The target is tRNA-specific adenosine deaminase from an Alphaproteobacteria bacterium.

Target sequence: MFVKVKKYWSKRVEYNMNEYFMKLALDLAKKSFKQNEIPVGCVLVNDKNEIISCASNSMVKNHDPTSHAEIVAIRKACKKLKTTKLLNFSIYTTLEPCLMCESLIISVGIKKIYFGAFSDNVKIHKRKIKNYFSSNNNYEFFGGFKEKECSDLIINALEKKR

Starting nanobody, numbered sequentially along the chain: QVQLQESGGGLVQAGGSLRLSCAVSGSSFTINQTDWYRQAPGKQRELVASLLGEIITTYADSVKGRFTITRDNAKNTVYLQMNSLKPEDTAVYYCHAVGFPKSDPNKVYEYWGQGTQVTVSS

Predicted complex (target, then binder):
């Protein structure tokens, strides 16, 4: 005989924290792809692993060439926290930050930067300067998280819309 | 240990409203994502609404404009307000959460509730 009301166990599925946050950024990027944007997503996380802001690329929607996922996410976080500094934050973005976004990231003091796709590998906003701006070793850039998925999404978006 | 407990389901006439609640018990972790899924008889479980860090809501196309997900951090409870209900909304609704236990902050865990039945009669 069956019991109609059976308590479902909360099931735990273990995986890496950085992969989780990159997965969320990727899901945001997929949403912007459906909105005819270059599919980039971004998640900002504080030192307690709390998500403070999220964004996706919205350049076409806003008619604003600066509305990259990273820029929008940082602006939202700063407005929410009423500050211009995001010390001890980590940023997760599906595409290697361009020089504009990197400059803002460093300016607000974000020192841990995680990204998925390398811009050279997806042929988008190639970095002519191969070194990152930071002149000290406190800034850490880590690439390649969910790299295939992040890269494939951007490559598909850049292919002919045919 | 973390547990999710849904409530608020029941029988309602088409065009009516229900509010589902998901109480989260367990004080030793950070929750970054809470979702509602549903499973109709003979169908696979599908995402209905997602709330990421109280910042971004995502809805299935079939429920946009009718359903609203919210969170009350003081009560550690997530709500799904369902308006303009249709017979095709009939399903078992499941609460789902993703979080980080404080004892192991480098790992991510997913949690599921037991489900609550919503039946919409024509």
């Amino acid at each position: 005989m069956f019991v109609k009301v059976k308590k479902y166990w909360s099931k735990r599925v273990e995986y890496n924290m950085n992969e989780y946050f990159m997965k969320l950024a990727l899901d945001l990027a997929k949403k912007s792809f459906k909105q005819n944007e270059i599919p980039v997503g971004c998640v900002l996380v504080n030192d307690k692993n709390e998500i403070i802001s999220c964004a996706s690329n919205s350049m076409v929607k806003n008619h604003d060439p600066t509305s990259h996922a990273e820029i929008v996410a940082i602006r939202k976080a700063c407005k929410k926290l009423k500050t211009t500094k995001l010390l001890n934050f980590s940023i997760y973005t599906t595409l290697e930050p361009c020089l504009m976004c990197e400059s803002l990231i460093i300016s607000v003091g974000i020192k841990k930067i995680y990204f998925g796709a390398f811009s050279d590998n997806v042929k988008i906003h190639k970095r002519k300067i191969k070194n990152y701006f930071s002149s000290n070793n406190n800034y850490e850039f880590f690439g390649g998280f969910k790299e295939k998925e992040c890269s494939d999404l951007i490559i598909n978006a850049l292919e002919k819309k045919r | 240990q973390v547990q999710l407990q849904e409530s608020g389901g029941g029988l309602v006439q088409a065009g009516g409203s229900l509010r589902l609640s998901c109480a989260v018990s367990g004080s030793s972790f950070t929750i970054n994502q809470t979702d509602w899924y549903r499973q109709a008889p003979g169908k696979q479980r599908e995402l209905v609404a997602s709330l990421l860090g109280e910042i971004i809501t995502t809805y299935a196309d079939s429920v946009k404009g009718r359903f609203t997900i919210t969170r009350d951090n003081a009560k550690n409870t997530v709500y799904l307000q369902m308006n303009s209900l249709k017979p095709e909304d009939t399903a078992v609704y499941y609460c789902h959460a993703v979080g980080f236990p404080k004892s192991d902050p480098n790992k991510v865990y997913e949690y599921w509730g037991q489900g609550t039945q919503v039946t919409v009669s024509s």

All structures and changes in binding here are computed predictions, unconfirmed by measurement.

Problem 1. What do Q33L in CDR1 and I55S in CDR2 do to the binder's affinity?

Solution. They are predicted to lower it. Neither this mutant nor the starting nanobody can be placed reliably on the target, so contacts offer no explanation. The starting design remains the baseline.

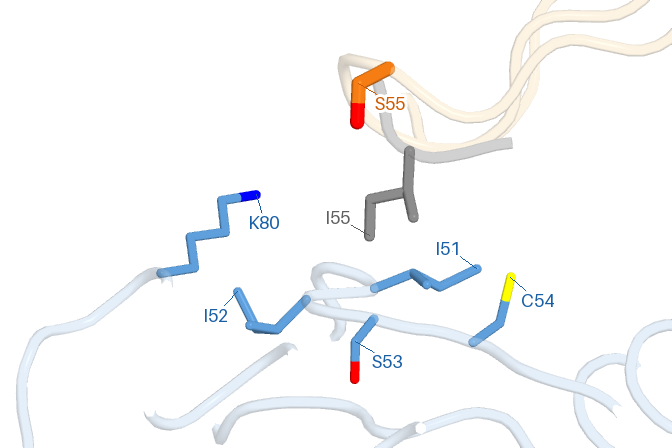
I55S near target I51, S53 and K80, with the old side chain gray, the new one orange and target residues blue. Only one of the repeated predictions is pictured each time, with dashes for its possible hydrogen bonds; the text counts only contacts that most of the models share.

Problem 2. Suppose T57D in CDR2 and V108A in CDR3 are present. Is this a poorer binder?

Solution. No, it is predicted to be a better one, and becomes the baseline. A credible pose emerges, in which binder A108 forms a backbone hydrogen bond with target Y15 and nestles against target Y15 and Y20. Binder D57 makes no consistent contact. The smaller alanine may let the backbones approach, though neither substitution is tested alone.

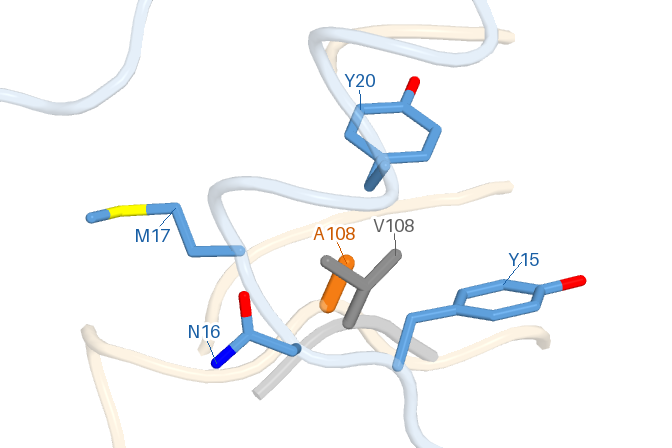
V108A beside target Y15, M17 and Y20.

Problem 3. If we introduce Q33E in CDR1 and L52I in CDR2, should the binder improve?

Solution. No, expect a decline, so the baseline stays. Binder E33 keeps the glutamine's hydrogen bond to target Y20. Binder residue 52 holds target L24 but loses target I51, while binder I56 gains target L28. Either the altered packing or a charge near this hydrophobic surface could be responsible.

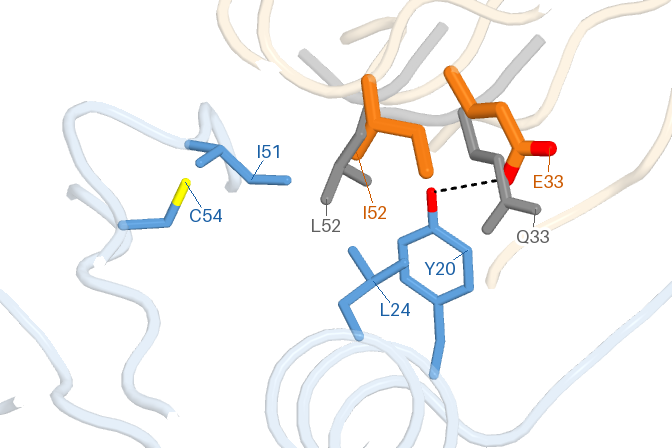
L52I and Q33E with target Y20, L24 and I51.

Problem 4. What is the likely effect of N32M in CDR1 with Y109N in CDR3?

Solution. A large predicted loss in binding, and the mutant is dropped. In the baseline, N32 rests against target Y20 and I51 and hydrogen-bonds to the backbone of target N49 and I51, while Y109 lies against target R12 and E14. The mutant has no dependable pose to show which site suffers.

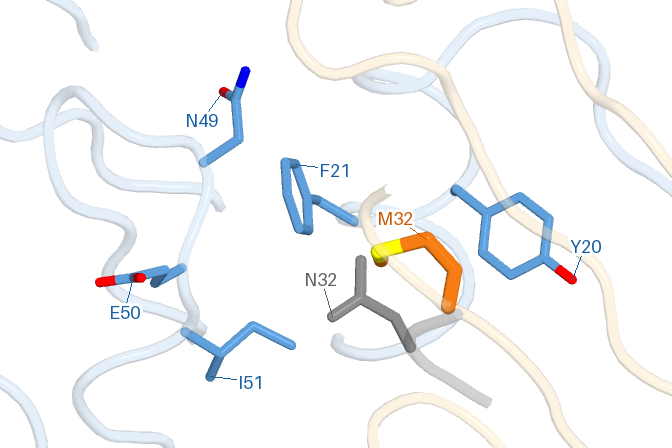
N32M among target Y20, N49 and I51.

Problem 5. True or false: K107R and E110P in CDR3 boost affinity.

Solution. False; predicted affinity stays level, and the baseline is unchanged. Binder K107's salt bridge to target E14 gives way to glancing contacts. Proline, which lacks a backbone NH, still touches target V13 but loses E110's hydrogen bonds to the V13 backbone and to target Y15. These polar contacts appear dispensable here.

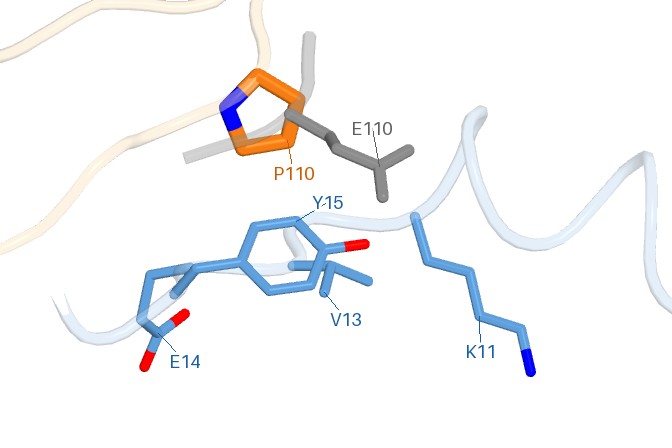
E110P alongside target V13, E14 and Y15.

Problem 6. What do I55L in CDR2, with V98L and Y109R in CDR3, do to affinity?

Solution. They lower predicted affinity sharply and are discarded. The baseline sets I55 against target residues 51–53, V98 against target Y20, and Y109 against target R12 and E14. An arginine might repel target R12, but the mutant's placement is too uncertain to tell.

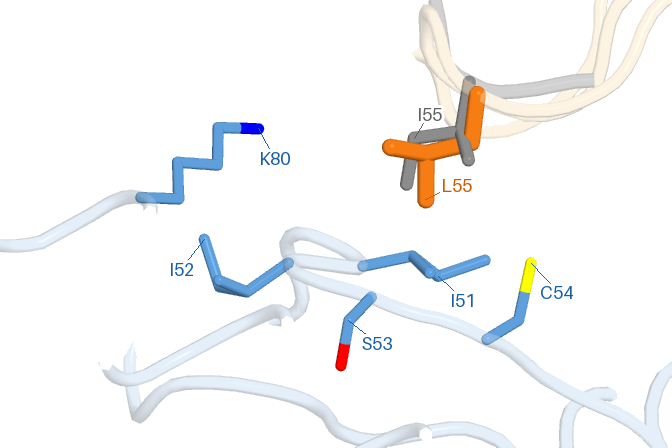
I55L near target I51, I52 and S53.

Problem 7. Suppose the binder carries L52P in CDR2 and Y111G in CDR3. Does it bind more poorly?

Solution. Yes, far more poorly by prediction, so neither is kept. Binder L52 ordinarily meets target L24 and I51, and binder Y111 meets target R12. No convincing pose survives. Both substitutions remove packing surface, and proline may also distort the strand entering CDR2.

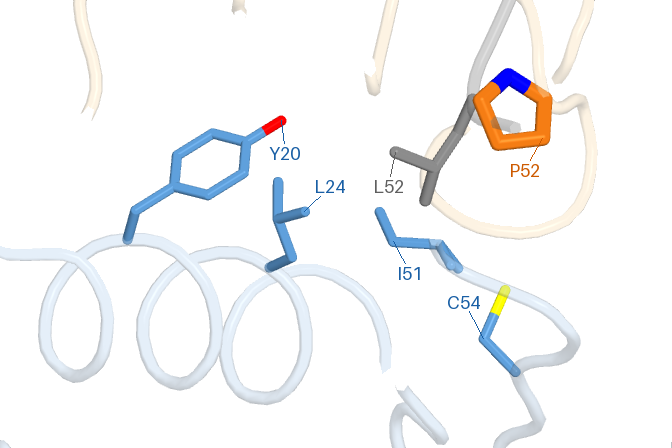
L52P facing target L24, I51 and C54.

Problem 8. Should we expect I55D and I56T in CDR2 to improve the binder?

Solution. Yes, improvement is expected, and this mutant becomes the baseline. Binder residue 55 trades packing along target residues 51–53 for a salt bridge with target K80, while T56 preserves the contact with target C54. Binder T58 gains target K31, although binder T30 loses its hydrogen bond to the target K48 backbone and binder L52 loses target I51. The new charge pair plausibly helps, but its share cannot be separated from that of T56.

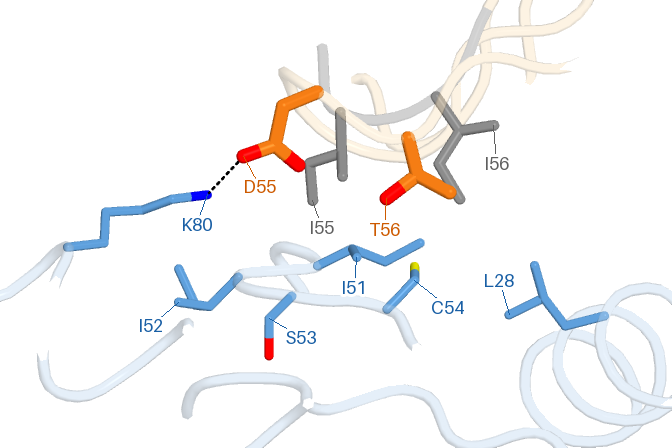
I55D and I56T with target I51, C54 and K80.

Problem 9. What is the likely effect of T30K in CDR1 and N106E in CDR3?

Solution. No real change is predicted, and the baseline stands. Binder K30 adds a salt bridge to the existing contact with target E50, perhaps gaining little because water competes for both charges. Binder residue 106 bonds to target M17 backbone to backbone, which either side chain allows.

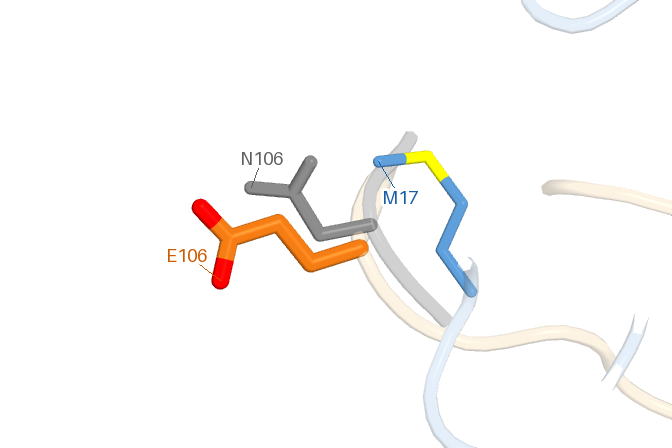
N106E next to target M17.

Problem 10. True or false: N32Y in CDR1 and A108W in CDR3 strengthen binding.

Solution. False; computed affinity falls steeply, and both are rejected. Binder N32 and A108 each touch target Y20 while hydrogen-bonding to the target backbone. Large rings may not fit such close quarters, though there is no trustworthy mutant pose to confirm crowding.

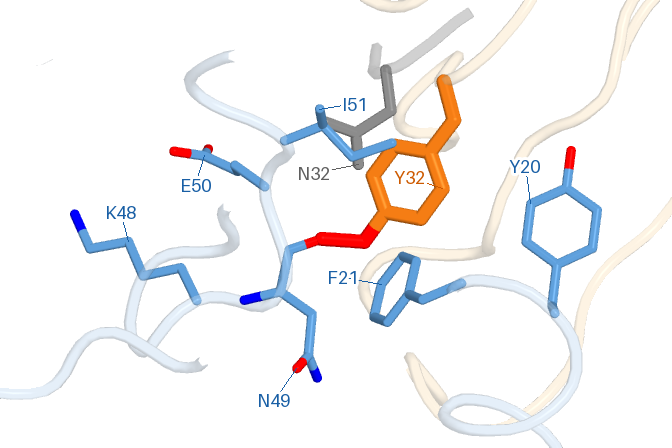
N32Y among target Y20, F21, N49 and I51.

Problem 11. What do Q33T, E54D and P101R, one in each CDR, do to affinity?

Solution. They reduce it in the model, leaving the baseline in place. Binder T33 keeps the hydrogen bond to target Y20 and adds target L24. Unlike E54, binder D54 engages target S53 and C54 and forms a salt bridge with target K76. Binder residue 101 stays unengaged. However, binder L52, D55 and T56 lose target L24, K80 and C54, respectively, so CDR2 may be trading useful contacts for lesser ones.

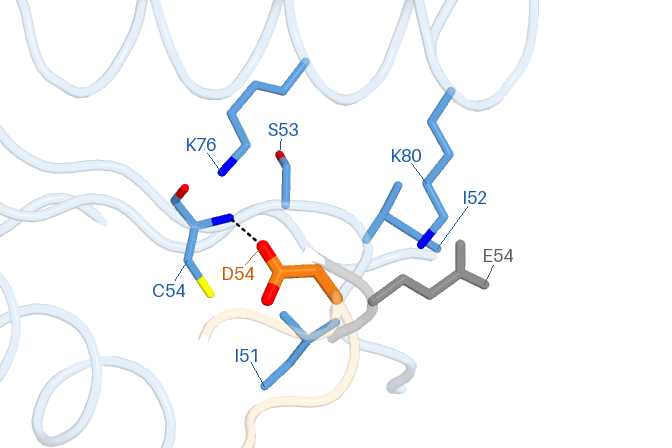
E54D with target S53, C54, K76 and K80.

Problem 12. Suppose Q33R in CDR1 accompanies F100Y in CDR3. Is the binder poorer?

Solution. Yes, it is predicted to be much poorer and is set aside. In the baseline, Q33 hydrogen-bonds to target Y20, and F100 sits among target M17, Y20, F21 and N49. A bulky charge or an added hydroxyl may suit this largely hydrophobic patch badly, but the mutant cannot be positioned with confidence.

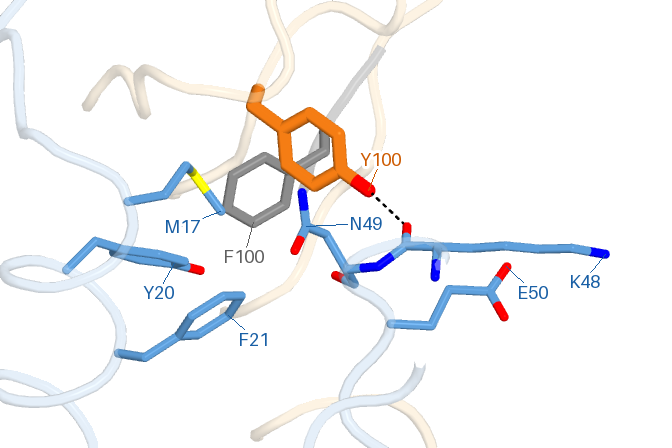
F100Y beside target M17, Y20, F21 and N49.

Problem 13. If we introduce N32L and Q33T in CDR1 with L52I in CDR2, should binding improve?

Solution. Yes, expect a gain; all three enter the baseline. Binder L32 gives up asparagine's hydrogen bonds but adds target M17 and F21 to Y20 and I51. Binder T33 keeps the hydrogen bond to target Y20 and presses against that ring and target L24. Binder I52 adds target L28 and I51 to L24 and C54.

Elsewhere, binder A108 gains target M17, while binder F100 loses target Y20 and F21, and binder T30 loses target E50. Broader hydrophobic packing by the new residues probably outweighs these losses. Q33T and L52I each appear in an earlier losing mutant, so their value may depend on their neighbours.

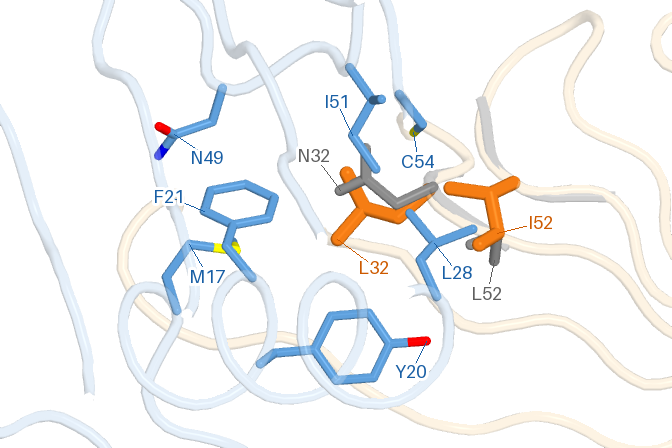
N32L and L52I with target M17, F21, L28 and I51, the old binder laid onto the new pose.

Problem 14. What is the likely effect of N106T and E110P in CDR3?

Solution. Predicted binding is about the same, so neither is adopted. Binder T106 retains the backbone bond with target M17. Binder P110 loses the hydrogen bonds to target V13 and Y15 but leans on both residues, again suggesting that those bonds are optional.

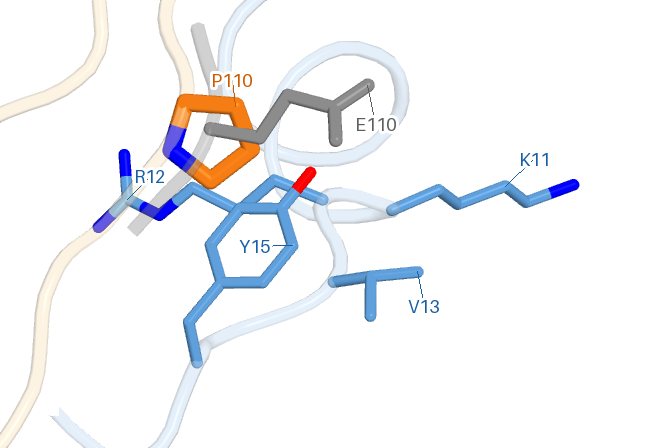
E110P near target R12, V13 and Y15.

Problem 15. True or false: G53N in CDR2, with E110L and Y111W in CDR3, raises affinity.

Solution. False; modelled affinity drops greatly, and the baseline holds. Binder N53, like the glycine, only grazes the target. Binder L110 loses target V13 and Y15 and merely brushes target R12, while W111 loses the tyrosine's contact with target S10. Since proline is tolerated at 110, detachment of this stretch is a likelier cause than the missing hydrogen bonds alone.

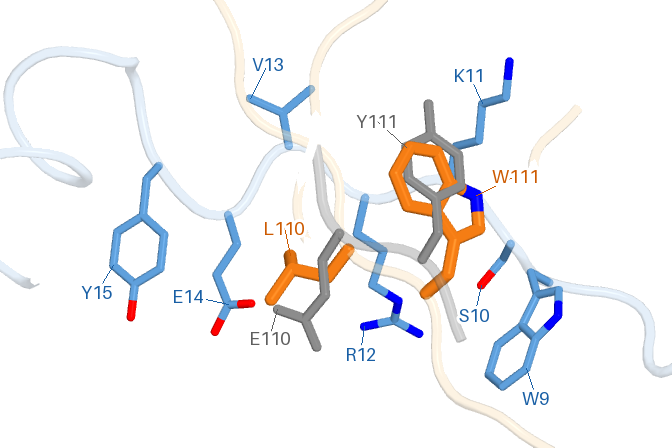
E110L and Y111W along target S10, R12, V13 and Y15.

Problem 16. What do T58Y in CDR2, with F100Q and Y111E in CDR3, do to affinity?

Solution. They are predicted to weaken it and are not retained. Binder Q100 keeps target M17 and N49, adding a hydrogen bond to the latter, and binder residue 111 swaps target S10 for a salt bridge with target R12. Yet binder Y58 only skims target K31, binder L32 loses target I51, and binder A108 loses its packing with target Y15 and M17. The polar gains apparently do not repay the lost packing.

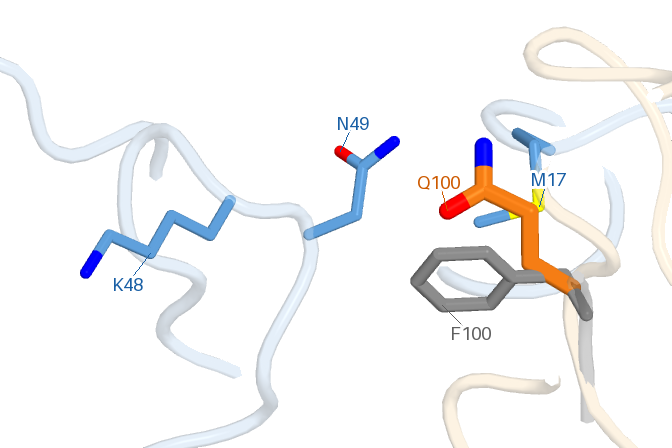
F100Q beside target M17, K48 and N49.

Problem 17. Suppose L32I in CDR1 and P105A in CDR3 are present. Does binding suffer?

Solution. Yes, the prediction is poorer, and the baseline remains. The contacts do not explain it: binder I32 touches the same target residues as leucine, and binder A105 keeps the backbone's hydrogen bond to target N49. Altered branching or a more flexible loop might matter.

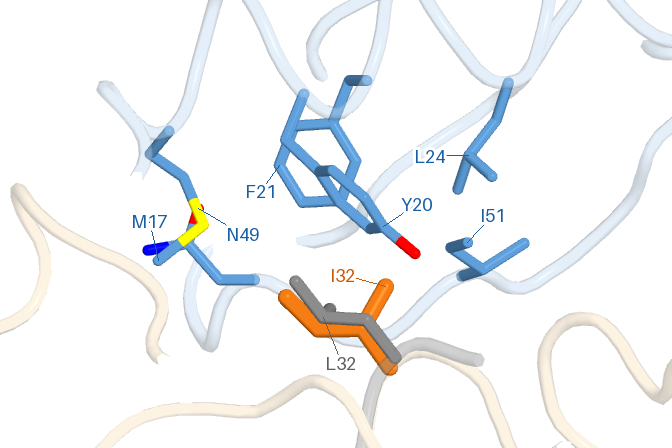
L32I among target M17, Y20, F21 and I51.

Problem 18. Should we expect improvement from L32G in CDR1 with E54M and T56P in CDR2?

Solution. No, expect a decline, so the mutant is left behind. Glycine reduces binder L32's packing to faint contact with target Y20 and I51. Binder residue 54, previously unengaged, scarcely reaches target I51, and P56 loses target C54. Other binder residues pick up target E50 and K76, exchange packing on target K31 for a hydrogen bond, and lose a contact with target M17. Reduced hydrophobic contact is a plausible cause.

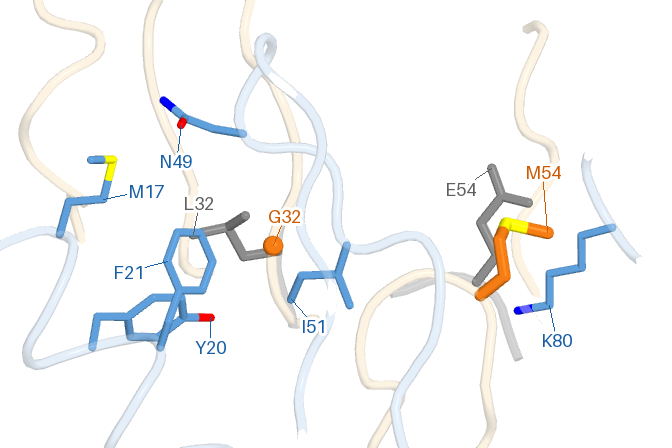
L32G and E54M with target Y20, F21, I51 and K80.

The best design overall is the mutant from Problem 13: QVQLQESGGGLVQAGGSLRLSCAVSGSSFTILTTDWYRQAPGKQRELVASLIGEDTDTYADSVKGRFTITRDNAKNTVYLQMNSLKPEDTAVYYCHAVGFPKSDPNKAYEYWGQGTQVTVSS

It carries N32L, Q33T, L52I, I55D, I56T, T57D and V108A. It is predicted to bind far better than the start, with moderate confidence in the modelled interface.

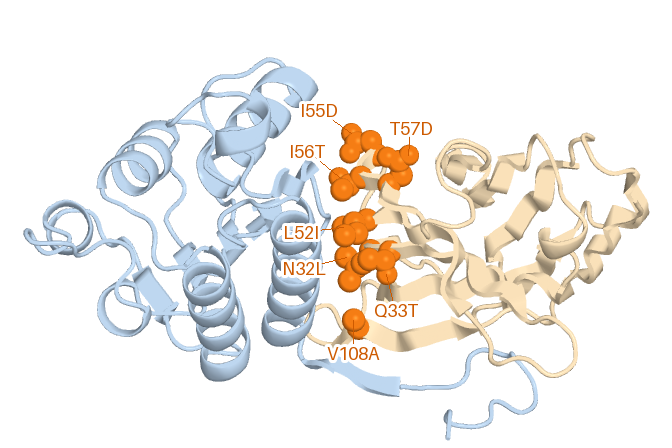
The final complex, with the target pale blue, the binder pale orange and side chains that differ from the start as orange spheres.

The predictions favor a binder that covers target M17, Y20, F21, L24, L28 and I51 with modestly sized side chains: leucine at 32, isoleucine at 52, and a threonine at 33 that also hydrogen-bonds to target Y20. In CDR3, they favor backbone pairing with target Y15 and M17, a small residue at 108, and retention of V98, F100, Y109 and Y111. Binder D55 and T56 are favored together, although the salt bridge to target K80 is not among the final model's main contacts. Binder position 106 tolerates different polar side chains, and 110 accepts proline.

The predictions disfavor mutants with a charge at 33, glycine or tyrosine at 32, tryptophan at 108, or proline at 52 or 56, as well as polar contacts gained at the expense of the central packing. Because every mutant combines substitutions, these preferences at single positions remain inferences.